User: The target is a DUF5655 domain-containing protein from Desulfurococcus, possibly just one domain of it: MVASEVEEAIKSVLAENKYKVIVKDIWEKSLTSGTMGFRLIYGIKEDSVVIARLGMNSIRLTIILRNSLSSEKASRLEEDGWKIDVRDEETVLSLRINNVQTEARYIWELLVKSLG

The starting minibinder is: DEEDEIDEQIDRVLAILFGKGKDMEEIAIIIKKLISKLRGGLSEKVIEYIKKNGVKFEEITAENVVFALRLLLQFLKENGIDVNSEVFDFVKSQ

Predicted starting complex, target first:
Amino acid sequence: MVASEVEEAIKSVLAENKYKVIVKDIWEKSLTSGTMGFRLIYGIKEDSVVIARLGMNSIRLTIILRNSLSSEKASRLEEDGWKIDVRDEETVLSLRINNVQTEARYIWELLVKSLG
Amino acid sequence: DEEDEIDEQIDRVLAILFGKGKDMEEIAIIIKKLISKLRGGLSEKVIEYIKKNGVKFEEITAENVVFALRLLLQFLKENGIDVNSEVFDFVKSQ
């Protein structure tokens, strides 16, 4: 289970960067595997969307941008571990953190750097 | 990994629909419409696929729509069908 401090750090960075923050608890009911729960934190604004999926064993971060990235910013994001998928009308940044003990400070610093 | 890709697609569909102010009941209706509008005989095949995996199309509700969406996306991936044209264009239009 992801610590509440991590969730609060994500919401704080999103709010500071003027995103509308939406939090949803999602339950996925499977007939064979039972019910799985996860929390989604959405940051929505005109030209970008940030999605944090807080799962049982991992944190998945997705940033969707309407505009292209400079090659310089793309290189910095890749150095931080972001996978970049450039599409016709959007760029999708993906990063998975497989350590649920990840400190809130690390997540905060990562997002401040990536959203700046 | 394939699980990450499908999780990402689910989260993006939900982001679009929550961003438009939809609730889970409305999302269930929208996903049922999406499945019904698939072309080339895909609608019937998807309905059969989700049925084999324990979801009756007529009984897709707020409670199981995320699982139904996962099954849809798995079917499209297994059959090499483009998710952007079949799923995201539709969802964005809602």
């Amino acid at each position: 289970m992801v610590a509440s401090e991590v969730e609060e750090a994500i919401k704080s960075v999103l709010a500071e960067n003027k995103y509308k923050v939406i939090v949803k608890d999602i339950w996925e009911k499977s007939l064979t595997s039972g019910t799985m729960g996860f929390r989604l934190i959405y940051g929505i604004k005109e030209d970008s969307v940030v999605i944090a999926r807080l799962g049982m064993n991992s944190i998945r971060l997705t940033i969707i941008l309407r505009n292209s990235l400079s090659s310089e910013k793309a290189s910095r994001l890749e150095e931080d571990g972001w996978k970049i998928d450039v599409r016709d009308e959007e760029t999708v940044l993906s990063l998975r953190i497989n350590n649920v003990q990840t400190e809130a400070r690390y997540i905060w610093e990562l997002l401040v750097k990536s959203l700046g | 990994d394939e699980e990450d890709e499908i999780d990402e697609q689910i989260d993006r569909v939900l982001a679009i629909l929550f961003g438009k102010g939809k609730d889970m009941e409305e999302i269930a209706i929208i996903i049922k419409k999406l499945i019904s509008k698939l072309r080339g005989g895909l609608s019937e095949k998807v309905i059969e696929y989700i049925k084999k995996n324990g979801v009756k199309f007529e009984e897709i509700t707020a409670e199981n729509v995320v699982f139904a969406l996962r099954l849809l996306l798995q079917f499209l991936k297994e059959n090499g069908i483009d998710v952007n044209s079949e799923v995201f264009d539709f969802v964005k239009s809602q």

Where do they meet?

Model: On a face of the target made mostly of strands. Binder helix 1 lies across a nonpolar patch of target Ile26, Leu40, Tyr42, Ile51 and Ile64, bordered by Arg53, Arg60 and Arg96. Binder helix 4 meets the target from Ile26 to Ser30. Every structure and binding outcome here is computed, and none is measured.

User: The first round is Asp11Glu/Arg12Tyr. Binder Asp11 contacts target Leu40 and Ile51, with a backbone hydrogen bond to Tyr42 and a salt bridge to Arg53. Binder Arg12 touches target Ile64 and pairs with Glu90, close to Arg87. Can I order this without worrying about losing binding?

Model: No, binding is predicted to drop. Glu11 bridges target Arg53 and Arg60 but loses Leu40 and Tyr42. Tyr12 rests on target Ile64 and Glu90 without the salt bridge, and binder Phe18 leaves target Ile26. The longer acid may fit poorly, though either substitution could be responsible.

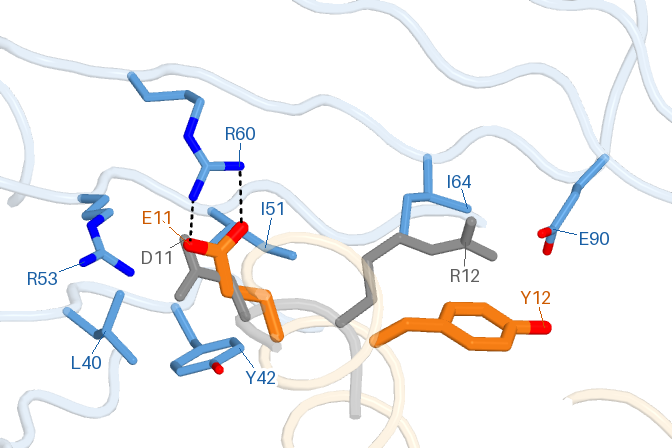
Asp11Glu/Arg12Tyr, with old side chains gray, new ones orange and target residues, including Arg53, Arg60, Ile64 and Glu90, blue. Each close-up shows one of several predicted models, with close polar atoms joined by dashes; only those that persist from model to model count as bonds in the text.

User: I'm planning Glu8Val/Asp11Ala, again changing Asp11. Binder Glu8 only grazes target Thr62, Arg87 and Val92. What happens to binding?

Model: Predicted binding falls sharply, and no reliable pose emerges. Losing the charge that pairs with target Arg53 is a plausible cause, but two acids disappear together.

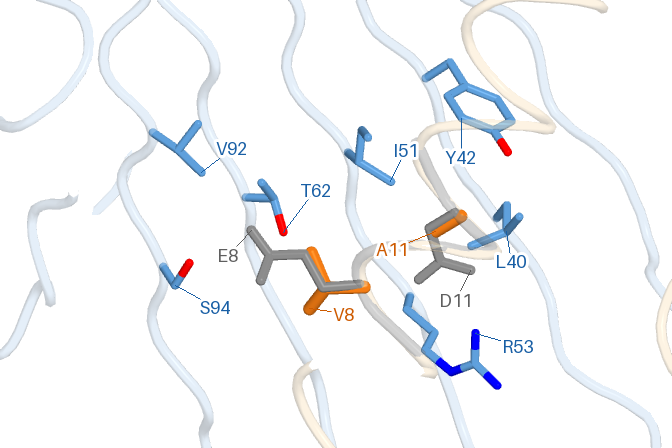
Glu8Val/Asp11Ala laid onto the earlier pose, near target Tyr42, Arg53 and Thr62.

User: Binder Val66, in helix 4, sits against target Ile26 and Glu28. Is Val66Glu deleterious?

Model: Yes, it is predicted to be. The binder shifts, and Glu66 pairs with target Lys24, touches Leu40 and hydrogen-bonds to Tyr42. Helix 1 gains some nonpolar contacts, but Asp11 loses its hydrogen bond and its packing against target Leu40 and Arg53. An acid probably sits badly between nonpolar Ile26 and negative Glu28.

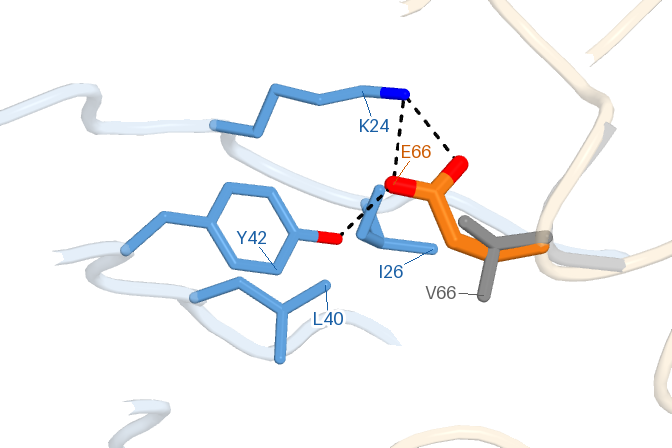
Val66Glu, with the old binder laid onto the new pose, near target Lys24, Ile26, Leu40 and Tyr42.

User: Binder Leu14 rests on target Ile26. Claim: Leu14Lys binds better than the working design. Agree or disagree?

Model: Disagree; it is predicted to bind far worse, with no dependable pose. Lysine likely trades a close nonpolar fit for a charge that is costly to bury.

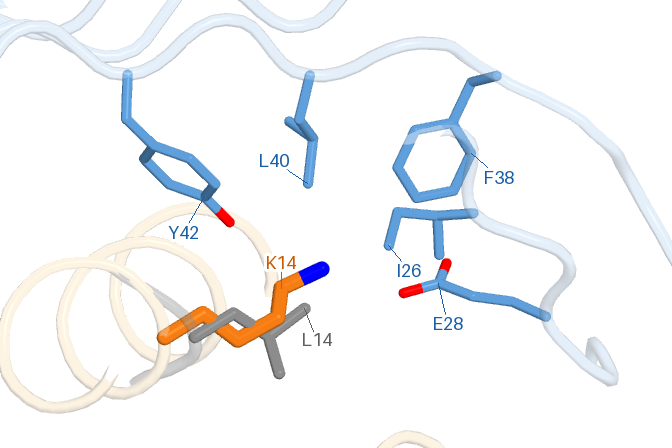
Leu14Lys among target Ile26, Phe38, Leu40 and Tyr42.

User: Binder Glu3 just brushes target Arg60. Which way does affinity move with Glu3Asp?

Model: Essentially nowhere, in the prediction. Asp3 has no lasting target contact, and binder Asp4 stops packing against target Arg96. Position 3 seems too peripheral for shortening to matter, and the starting sequence remains the working design.

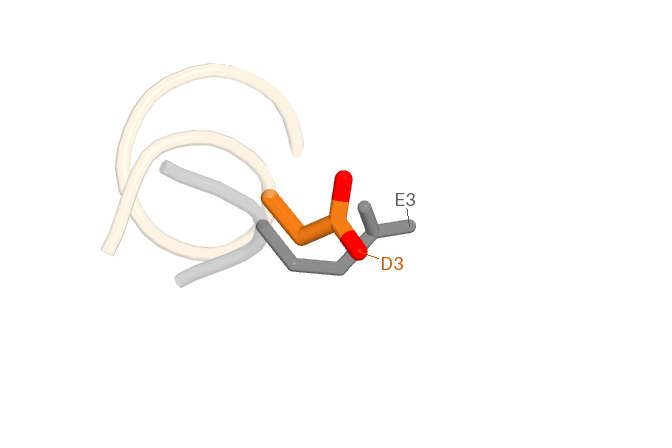
Glu3Asp, with no target residue close enough to be drawn.

User: Next is Asp11Leu/Ala15Met. Asp11 has its salt bridge to target Arg53, and binder Ala15 nestles against target Tyr42 and Ile51. Is it safe to order?

Model: No, binding is expected to drop steeply, and the complex cannot be modelled with confidence. Leucine cannot pair with arginine, and methionine may crowd the space alanine occupies. Their separate effects are unknown.

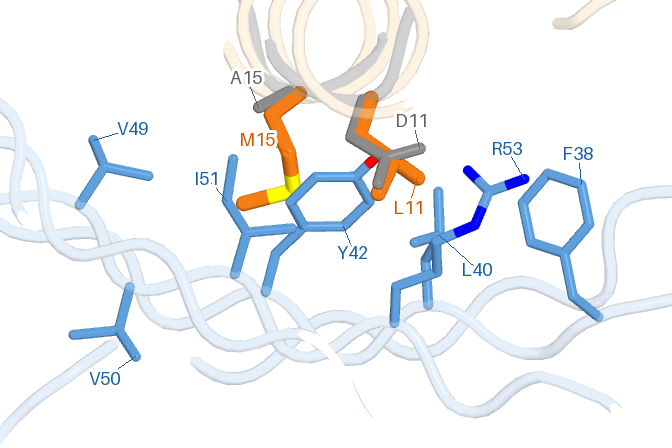
Asp11Leu/Ala15Met laid onto the earlier pose, near target Leu40, Tyr42, Ile51 and Arg53.

User: Binder Phe18 lies against target Lys24, Ile26 and Tyr42, and binder Phe67 against target Glu28, Lys29 and Ser30. What happens with Phe18His/Phe67Tyr?

Model: Predicted binding increases, and this becomes the working design. His18 keeps target Lys24 and Tyr42, gives up Ile26 and adds a hydrogen bond to Tyr42, while Asp11 loses its own. Tyr67 stays on target Lys29 and Ser30. More polar rings may suit these partly polar surroundings, but neither substitution can take the credit alone.

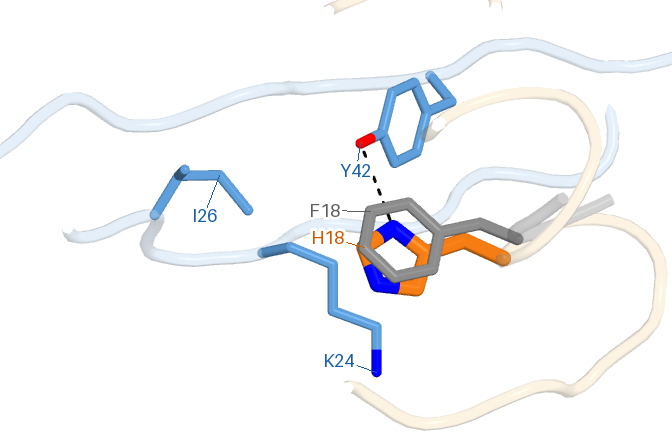
Phe18His beside target Lys24, Ile26 and Tyr42.

User: Arg12 still touches target Ile64 and pairs with Glu90, and His18 has that bond to Tyr42. Is Arg12His/His18Phe deleterious?

Model: Yes, according to the prediction. His12 keeps only target Ile64. Phe18 regains target Ile26 but cannot hydrogen-bond to Tyr42. That fits a useful role for His18, although the change at position 12 could also explain the loss.

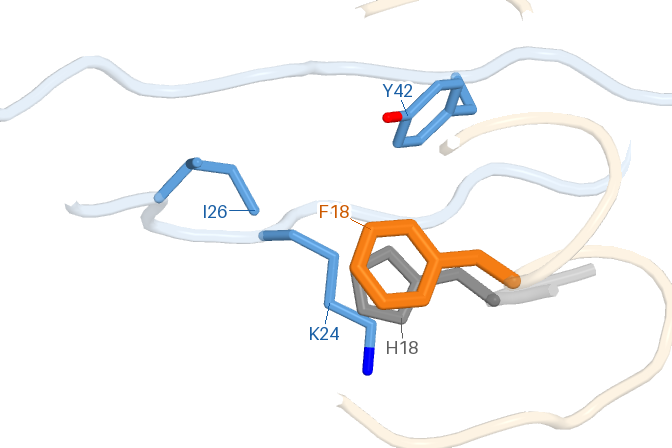
His18Phe beside target Lys24, Ile26 and Tyr42.

User: Binder Glu63, in a loop, forms a salt bridge with target Lys29. Claim: Glu63Trp beats the working design. Agree?

Model: Disagree; the two are predicted to be about equal. Trp63 only skims target Trp27 and Lys29. The lost salt bridge apparently contributes little, as is common when water can reach both charges.

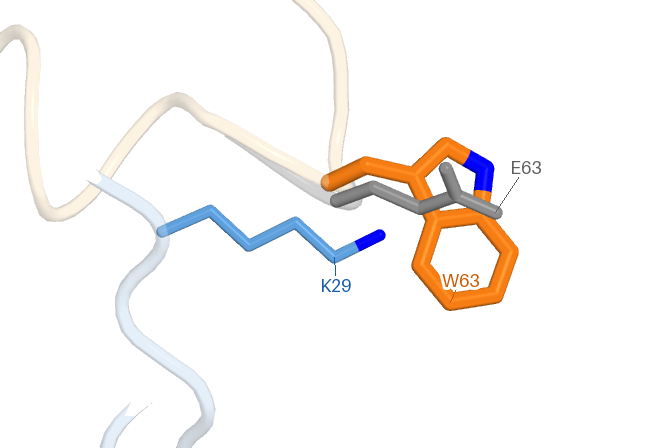
Glu63Trp near target Lys29.

User: Glu63 keeps that bridge in the working design, and binder Gly54, also in a loop, has only a faint contact with target Leu31. Where does affinity go with Gly54Tyr/Glu63Asp?

Model: Computed affinity stays about where it is. Tyr54 settles against target Leu31, and Asp63 still pairs with Lys29. The extra loop contact brings no evident gain, so neither substitution is kept.

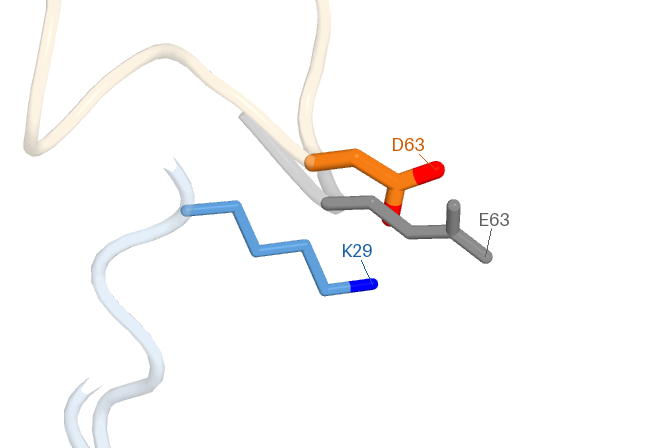
Glu63Asp near target Lys29.

User: Binder Asp7 forms salt bridges with target Arg53 and Arg60, and Val66 sits on target Ile26 and Glu28. Can I order Asp7Ala/Val66Met without losing binding?

Model: No, a large loss is predicted. Ala7 hardly reaches the arginines. Met66 keeps valine's partners and adds target Phe38, but binder Asp11 loses packing on target Leu40, as does binder Arg70 on target Glu28. The missing salt bridges are a likely cause, though methionine may contribute.

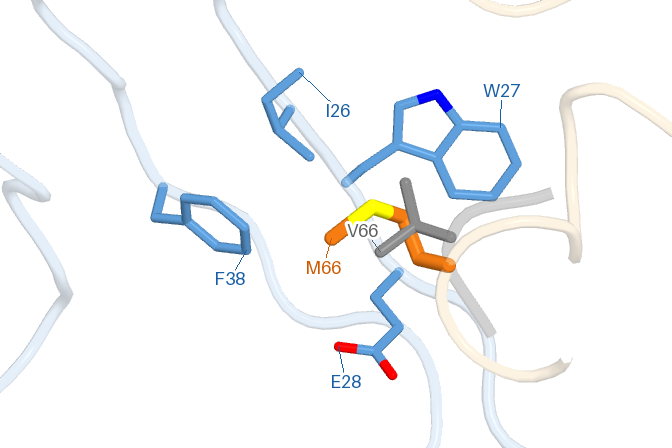
Val66Met among target Ile26, Trp27, Glu28 and Phe38.

User: Suppose I change only Asp7, the partner of those arginines. What does Asp7Trp do?

Model: Binding decreases greatly in the prediction. Trp7 lies against target Glu28, Phe38 and Arg53, and binder Glu8 gains a hydrogen bond to target Ser94, but position 7 loses its salt bridges. Added surface seems a poor replacement for a small acid between positive charges.

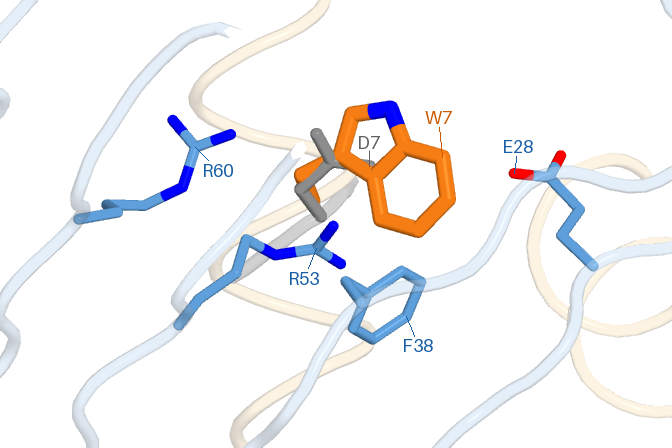
Asp7Trp among target Glu28, Phe38, Arg53 and Arg60.

User: Binder Tyr67 lies along target Lys29 and Ser30. Is Tyr67Lys deleterious?

Model: Yes, modelled binding weakens. Lys67 makes only glancing contact with target Glu28, Lys29 and Leu31, and binder Arg70 stops packing on Glu28. A broad ring, whether phenylalanine or tyrosine, probably covers this stretch better than a flexible, charged chain.

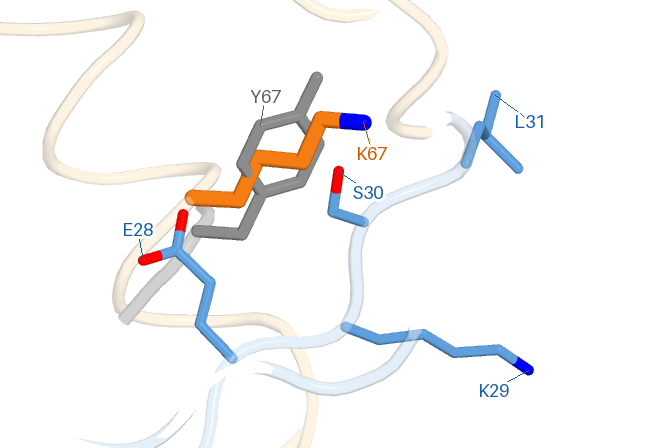
Tyr67Lys near target Glu28, Lys29, Ser30 and Leu31.

User: Binder Arg12 touches target Ile64, with Glu90 attracting it and Arg87 carrying the same charge nearby. Claim: Arg12Ile binds better than the working design. Agree?

Model: Agree, it is predicted to bind better, and it becomes the working design. Ile12 keeps target Ile64, and binder Glu8 gains a hydrogen bond to target Ser94. A compact nonpolar contact without repulsion from Arg87 seems to outweigh the lost salt bridge. Tyrosine and histidine also removed that charge in variants that fared worse, so shape may matter, or their accompanying substitutions may have hidden a benefit.

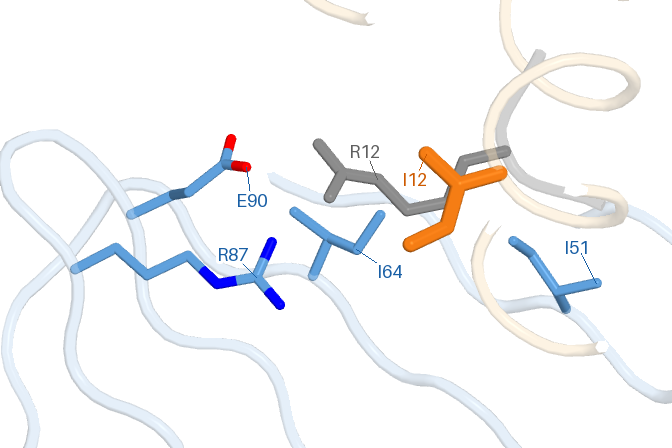
Arg12Ile near target Ile51, Ile64, Arg87 and Glu90.

User: Binder Leu14 now contacts both target Ile26 and Leu40. Which way does affinity move with Leu14Met?

Model: Far downward, in the prediction. Met14 only grazes target Ile26, Leu40 and Tyr42. Taken with the lysine result, this suggests that the spot needs leucine's branched shape as well as its nonpolar character.

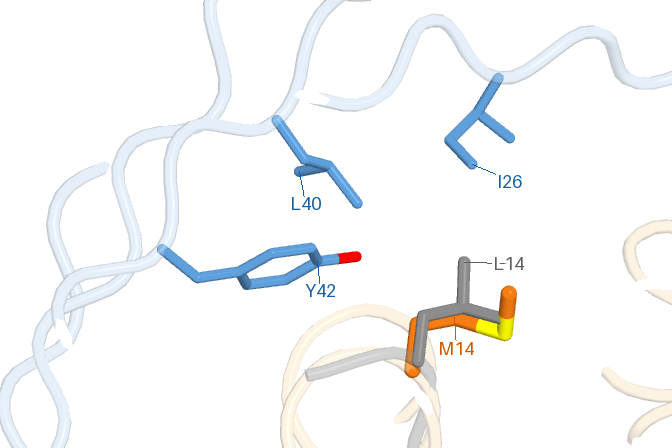
Leu14Met beside target Ile26, Leu40 and Tyr42.

User: Asp7 still bridges target Arg53 and Arg60, and Ala15 sits against target Tyr42 and Ile51. Can I safely order Asp7Glu/Ala15Phe?

Model: No, binding is expected to drop. Glu7 preserves the salt bridges, and Phe15 extends to target Ile44 and Val49. Despite some gains elsewhere, binder Glu8, Ile12 and Arg70 lose their packing on target Thr62, Ile64 and Glu28, respectively. The larger side chains may prop helix 1 out of position, though either could be the cause.

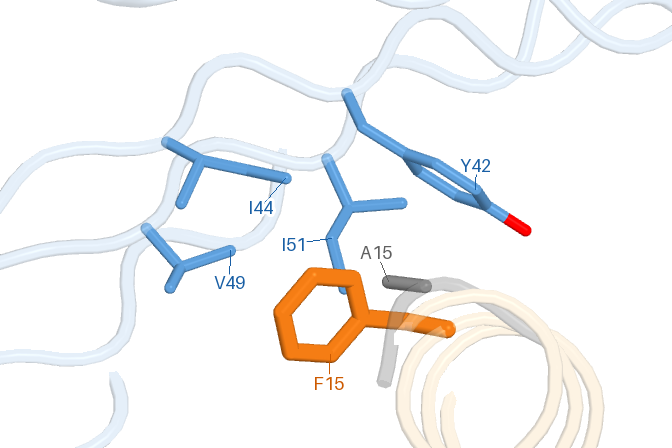
Ala15Phe among target Tyr42, Ile44, Val49 and Ile51.

User: Binder Gln9 has no consistent target contact, and Glu63 now only brushes target Lys29. What happens with Gln9Tyr/Glu63Asp?

Model: Predicted binding decreases sharply, leaving no trustworthy pose. Asp63 was tolerated in an earlier background, so suspicion falls on Tyr9, but the contacts do not explain the loss.

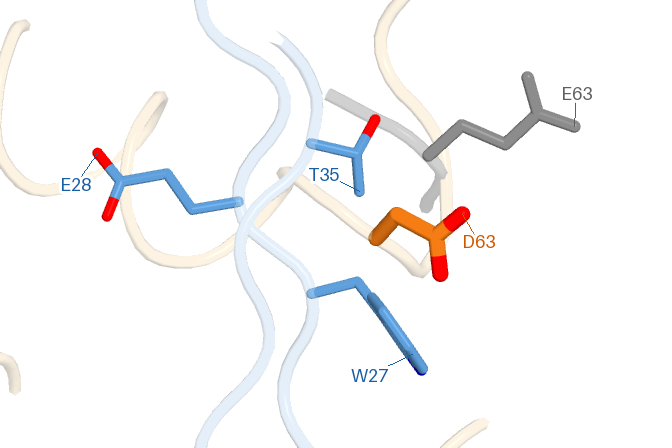
Glu63Asp laid onto the earlier pose, near target Trp27, Glu28 and Thr35.

User: Which design comes out best overall?

Model: The one carrying Arg12Ile/Phe18His/Phe67Tyr, which is predicted to bind far better than the start and has a confidently modelled interface: DEEDEIDEQIDIVLAILHGKGKDMEEIAIIIKKLISKLRGGLSEKVIEYIKKNGVKFEEITAENVVYALRLLLQFLKENGIDVNSEVFDFVKSQ

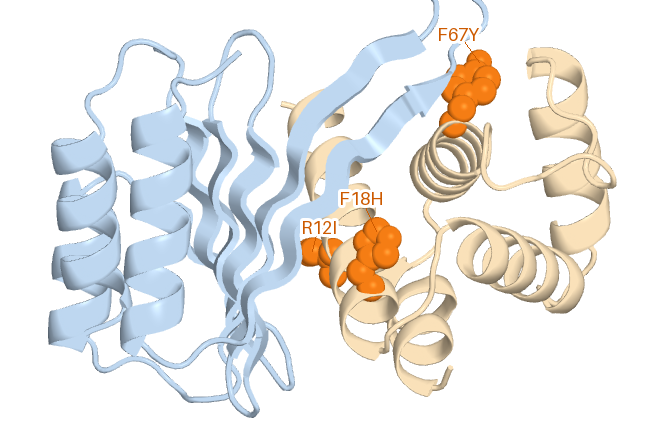
The final complex, with the target pale blue, the binder pale orange and side chains that differ from the start as orange spheres.

User: So what does this target want from a binder?

Model: The predictions favor a helix 1 that matches both the target's charges and its nonpolar patch. Binder Asp4, Asp7 and Asp11 face target Arg96, Arg60 and Arg53, and every variant replacing Asp7 or Asp11 fares worse, though usually alongside another substitution. The patch favors branched Leu14 on target Ile26 and Leu40, Ile12 on Ile64, and probably a small Ala15 against Tyr42 and Ile51. Binder His18 offers a ring that can also hydrogen-bond to target Tyr42.

On helix 4, they favor nonpolar Val66 against target Ile26 and an aromatic residue at 67 along Lys29 and Ser30, with Arg70 paired to target Glu28 in the final model. Binder positions 3, 54 and 63 seem to matter little.

The predictions argue against removing the central acids, placing a charge at 14, 66 or 67, or swapping Leu14 even for methionine. They also caution against bulk at 7 or 15, where new contacts come with weaker predicted binding.